The target is a MarR family DNA-binding transcriptional regulator from Actinokineospora. Its site is a mostly helical surface of aromatic and aliphatic side chains, bordered by charged residues and a short loop.

Target sequence: MTHPFNGLAIGDAAKATRALLDRLLDENATTFPEWVTLFYLAETDVPESELVTRLDARFKEGRGAEVVDSLTRAELITAGVSLTETGRARHQRISGGIDRIAERLYGDLPAADRETAGRLLALVTARAEAALAA

Starting nanobody: QVQLVESGGGLVQAGGSLRLSCAASGSKSPFNEMGWYRQAPGKQRELVAAISSDGSTNYGDFVKGRFTISRGNAKNTVYLQMNSLSVEDTAVYYCAATLGKGGEVSLDYWGQGTQVTVSS

Numbering is sequential along each chain. Initially, the nanobody's CDR3 lies against target F32, W35, V36 and F39, while CDR1 meets target E43 and D45. All structures and binding outcomes here are predictions, with no experimental measurements behind them. Each variant is made from the parent sequence, the best design so far.

## Variant 1

The swaps are S to H at position 56 and K to Y at position 101. In CDR2, S56 grazes target E115; in CDR3, K101 contacts target W35, F39, S95 and I98 and forms a salt bridge with D99. The result is predicted to be a far looser binder than the parent sequence. No reliable pose emerges, so contacts cannot explain the loss.

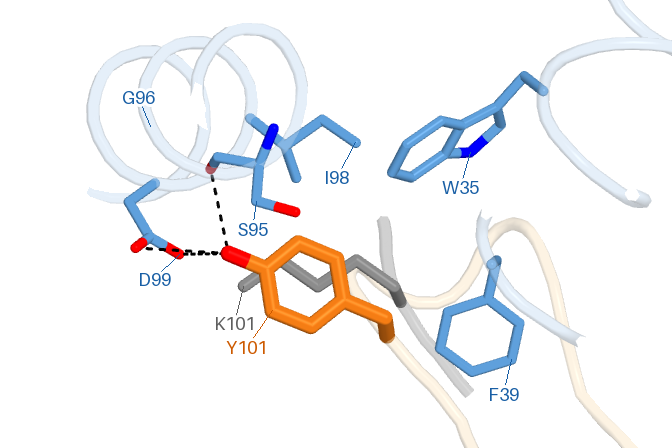
K to Y at position 101, with the old side chain gray, the new one orange, and target residues including W35, F39 and D99 blue. Only one of the repeated predictions is pictured each time, with dashes for its possible hydrogen bonds; some don't hold up in repeat predictions, and the text doesn't count them.

## Variant 2

This variant pairs S to T at position 27 with L to F at position 99. In CDR1, S27 brushes target E43 and T44; in CDR3, L99 rests on target F39. With both in place, the binder roughly matches the parent sequence in predicted binding. The phenylalanine also reaches target E43 and T44, but binder L107 leaves target F39, perhaps offsetting that gain. Neither swap is kept.

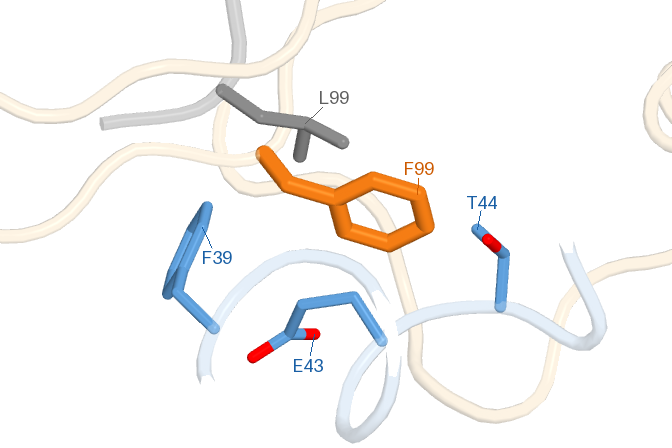
L to F at position 99, beside target F39, E43 and T44.

## Variant 3

G to Q at position 26 and G to Y at position 102 replace glycines that skim the target, the first at E43 and T44, the second at I98. Following these swaps, the target is expected to be bound worse than by the parent sequence. Q26 makes no lasting contact. Y102 meets target F39, S95 and I98 and hydrogen-bonds to D99, but binder K101 loses target W35 and S95, suggesting competition for space.

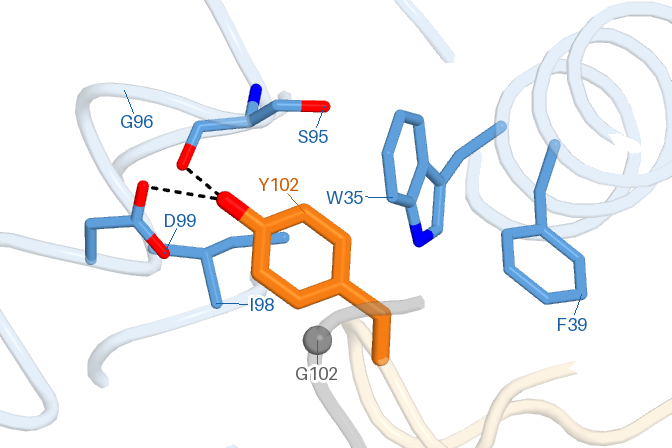
G to Y at position 102 near target F39, S95, I98 and D99, with the old binder overlaid on the new pose.

## Variant 4

CDR3 receives E to W at position 104 and S to Y at position 106. E104 contacts target L21 and F32 and pairs with R18; S106 grazes target R58. Judged against the parent sequence, the swaps confer improved predicted binding, and both carry forward. W104 lies against target T17, R18 and L21, keeping a backbone hydrogen bond to R58, while Y106 remains peripheral. The broad indole ring may be worth more than the lost salt bridge.

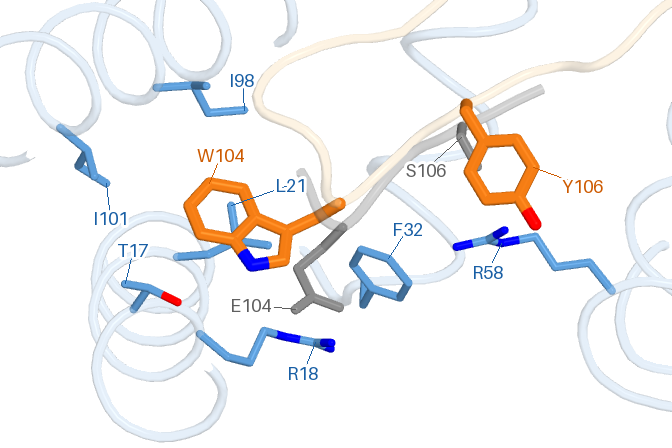
E to W at position 104 and S to Y at position 106, with target T17, R18, L21 and R58.

## Variant 5

Here the swaps are S to G at position 29 and G to L at position 102. S29 hydrogen-bonds to target E43 through both backbone and side chain; G102 skims target I98. The modelled binder is looser than the parent sequence. L102 gains contact with target I98 and A102, but G29 makes neither hydrogen bond, which plausibly costs more.

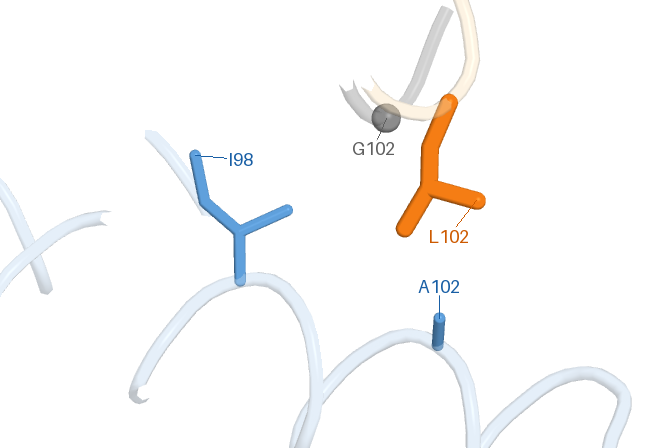
G to L at position 102, beside target I98 and A102.

## Variant 6

L to F at position 99 now accompanies V to W at position 105. L99 rests on target F39, and V105 on target W35 and V36. So changed, the binder is predicted to underperform the parent sequence. F99 adds target E43 and T44, and W105 adds target F32 and F39. Since F99 appears tolerated in variant 2, the tryptophan may be too bulky for this patch.

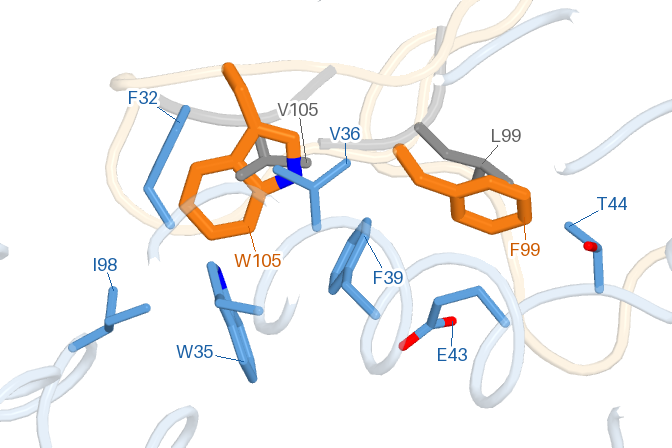
V to W at position 105 and L to F at position 99, with target F32, W35, F39 and E43.

## Variant 7

The swaps are K to Y at position 28 and D to E at position 108. K28 shares a backbone hydrogen bond with target E43 and pairs with D45, close to the like-charged R88; the D108 backbone bonds to target R54. Afterward, the target is expected to be bound about as well as by the parent sequence, which stays. Both backbone bonds survive, and Y28's contact with target A42, E43 and T44 may compensate for the salt bridge.

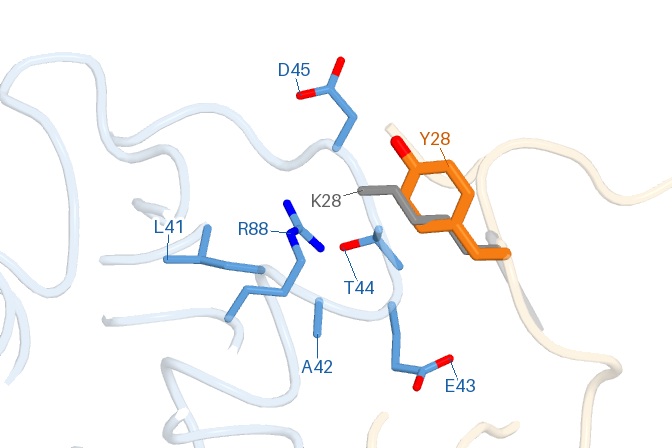
K to Y at position 28, with target A42, E43, T44, D45 and R88.

## Variant 8

This variant combines K to R at position 101 with W to E at position 104. K101 touches target W35, F39, S95, I98 and D99; W104 covers target T17, R18 and L21. Against the parent sequence, the pair confers greatly diminished predicted binding. R101 keeps only target F39 and D99, and E104 only target R18. Both form salt bridges, which apparently cannot replace the lost packing.

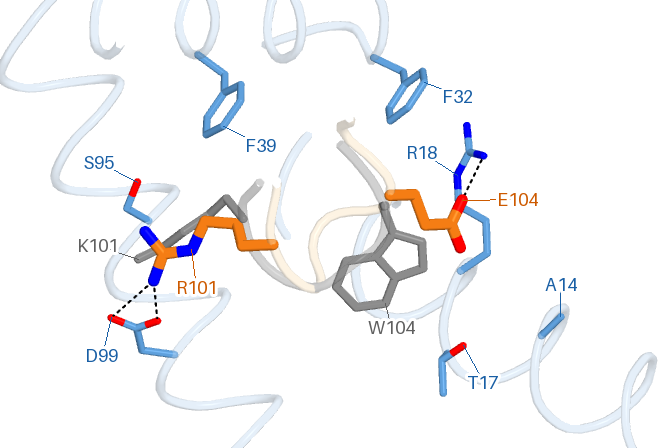
W to E at position 104 and K to R at position 101, with target T17, R18, F39 and D99.

## Variant 9

CDR1 takes G to Q at position 26 and S to H at position 29. G26 brushes target E43, T44 and D45, while S29 hydrogen-bonds to target E43. The computed result is a looser binder than the parent sequence. Q26 has no stable contact, and H29 leans on target E43 without bonding, again suggesting that the serine hydroxyl matters.

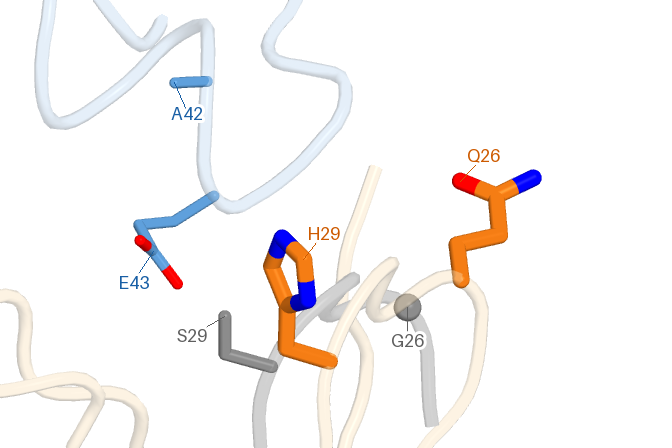
S to H at position 29 and G to Q at position 26, near target A42 and E43.

## Variant 10

The swaps are K to R at position 28 and G to S at position 100. K28 engages target E43 and D45; G100 grazes target F39. With these in place, the binder is predicted to outperform the parent sequence, and replaces it. S100 remains marginal, whereas R28 keeps the lysine's bonds and adds hydrogen bonds to the target backbone at L41 and T44. Its branched guanidinium group probably suits these carbonyls.

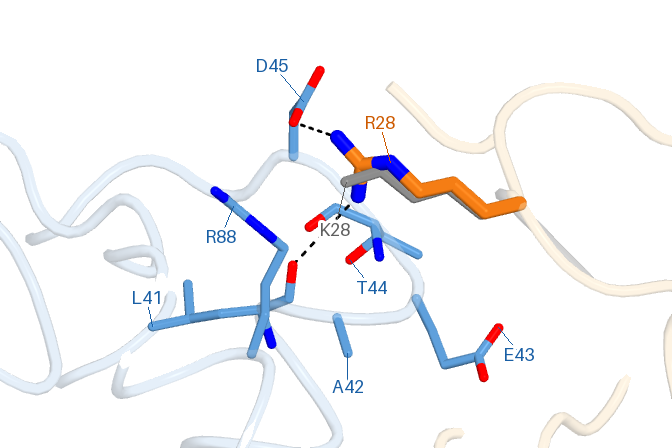
K to R at position 28, with target L41, E43, T44 and D45.

## Variant 11

N to S at position 32 comes with K to D at position 101. N32, in CDR1, has no stable contact; K101 lies against target W35, F39, S95 and I98 and pairs with D99. Following the swaps, the target is expected to be bound better than by the parent sequence, and both carry forward. S32 stays unengaged. D101 gives up the salt bridge but hydrogen-bonds to target W35 and retains F39 and I98. A short acceptor may suit the indole NH there.

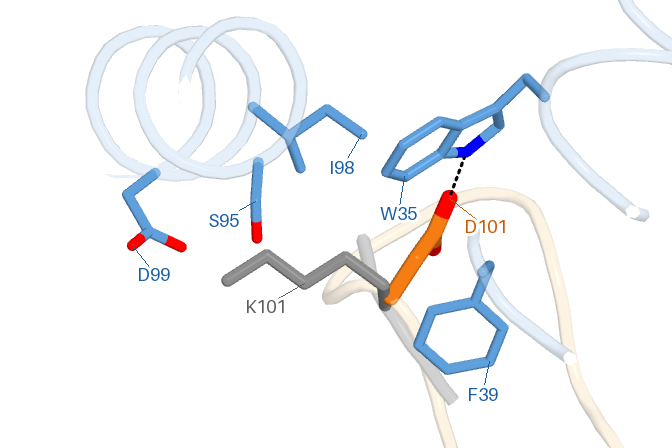
K to D at position 101, with target W35, F39, I98 and D99.

## Variant 12

The swaps are S to D at position 52 and D to K at position 101. S52, in CDR2, makes no lasting contact; D101 bonds to target W35. Judged against the parent sequence, they confer diminished predicted binding. D52 is also unengaged, while K101 regains the salt bridge to target D99 but loses W35, a likely cause.

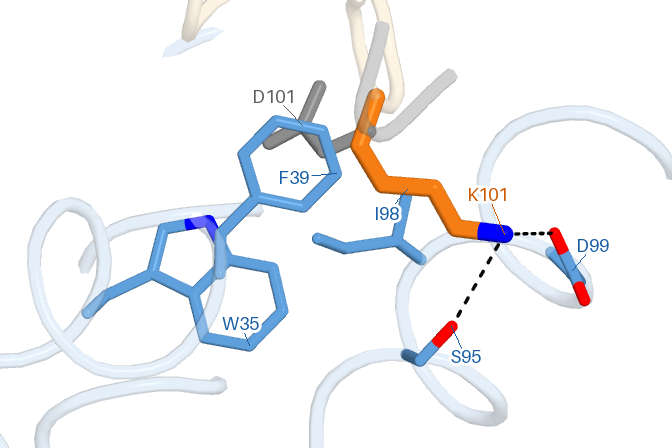
D to K at position 101, with target W35, S95 and D99.

## Variant 13

D to K at position 101 is now evaluated with D to V at position 108. D101 touches target W35, F39 and I98; D108 brushes target R54. The modelled binder is looser than the parent sequence. The V108 backbone bonds to target R54, and K101 again trades target W35 for D99. The repeat with a different partner points toward position 101.

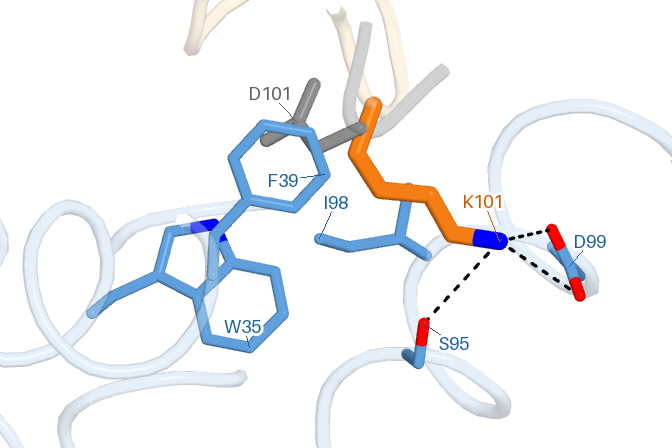
D to K at position 101, beside target W35, F39, I98 and D99.

## Variant 14

This variant joins S to N at position 53 with D to V at position 108. S53, in CDR2, lacks stable contact, and D108 skims target R54. With both in place, the binder about matches the parent sequence in predicted binding, and neither is kept. Contacts are unchanged, suggesting that these side chains contribute little.

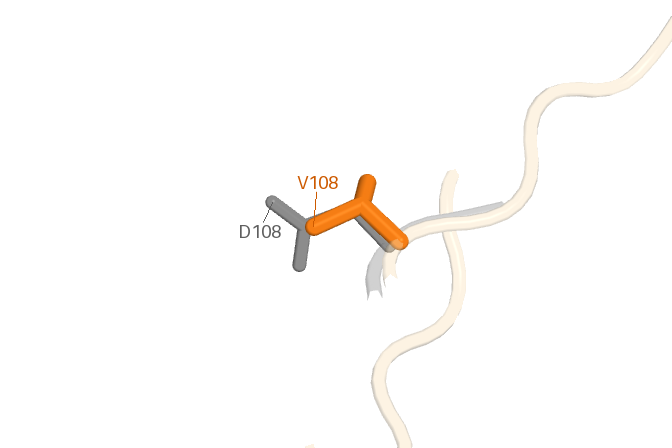
D to V at position 108, with no target residue near enough to draw.

## Variant 15

The swaps are G to Q at position 26 and Y to D at position 106. G26 grazes target E43, T44 and D45; the Y106 backbone bonds to target R58. Following them, the target is expected to be bound worse than by the parent sequence. D106 keeps that bond and Q26 is unengaged, while binder R28 loses its bond to target T44 and binder L99 leaves target F39. Every Q26 variant fares worse, so glycine may help shape CDR1, though no variant isolates it.

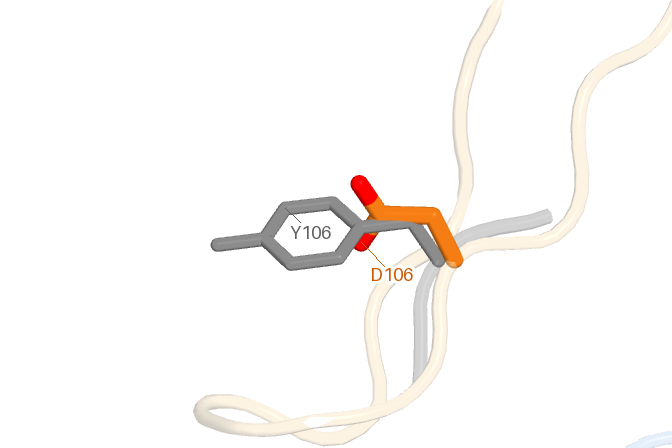
Y to D at position 106, with no target residue within drawing range.

## The resulting design

The best design is variant 11, carrying R28, S32, S100, D101, W104 and Y106. It is predicted to bind far better than the start, with moderate confidence in the modelled interface.

Final sequence: QVQLVESGGGLVQAGGSLRLSCAASGSRSPFSEMGWYRQAPGKQRELVAAISSDGSTNYGDFVKGRFTISRGNAKNTVYLQMNSLSVEDTAVYYCAATLSDGGWVYLDYWGQGTQVTVSS

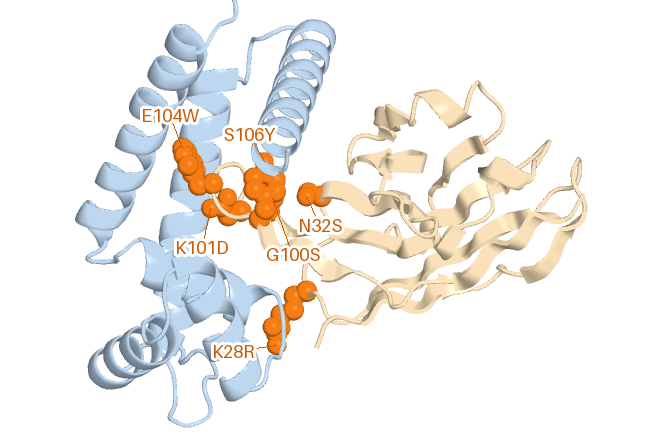
The final complex, with the target pale blue, the binder pale orange, and side chains that differ from the start as orange spheres.

In CDR3, the predictions favor a large aromatic at position 104 against target T17, R18 and L21, and a short hydrogen-bond acceptor at 101 for target W35. Aliphatic L99, V105 and L107 cover the patch around target F39. In CDR1, they favor arginine at 28 for the target's backbone carbonyls and D45, and serine at 29 for target E43. Because the swaps come in pairs, these assignments are inferences, and binder S32, S100 and Y106 may simply be passengers.

The predictions argue against replacing the glycines at 26 and 102 with large residues, putting tryptophan at 105, or giving up packing and hydrogen bonds at 101 and 104 for salt bridges.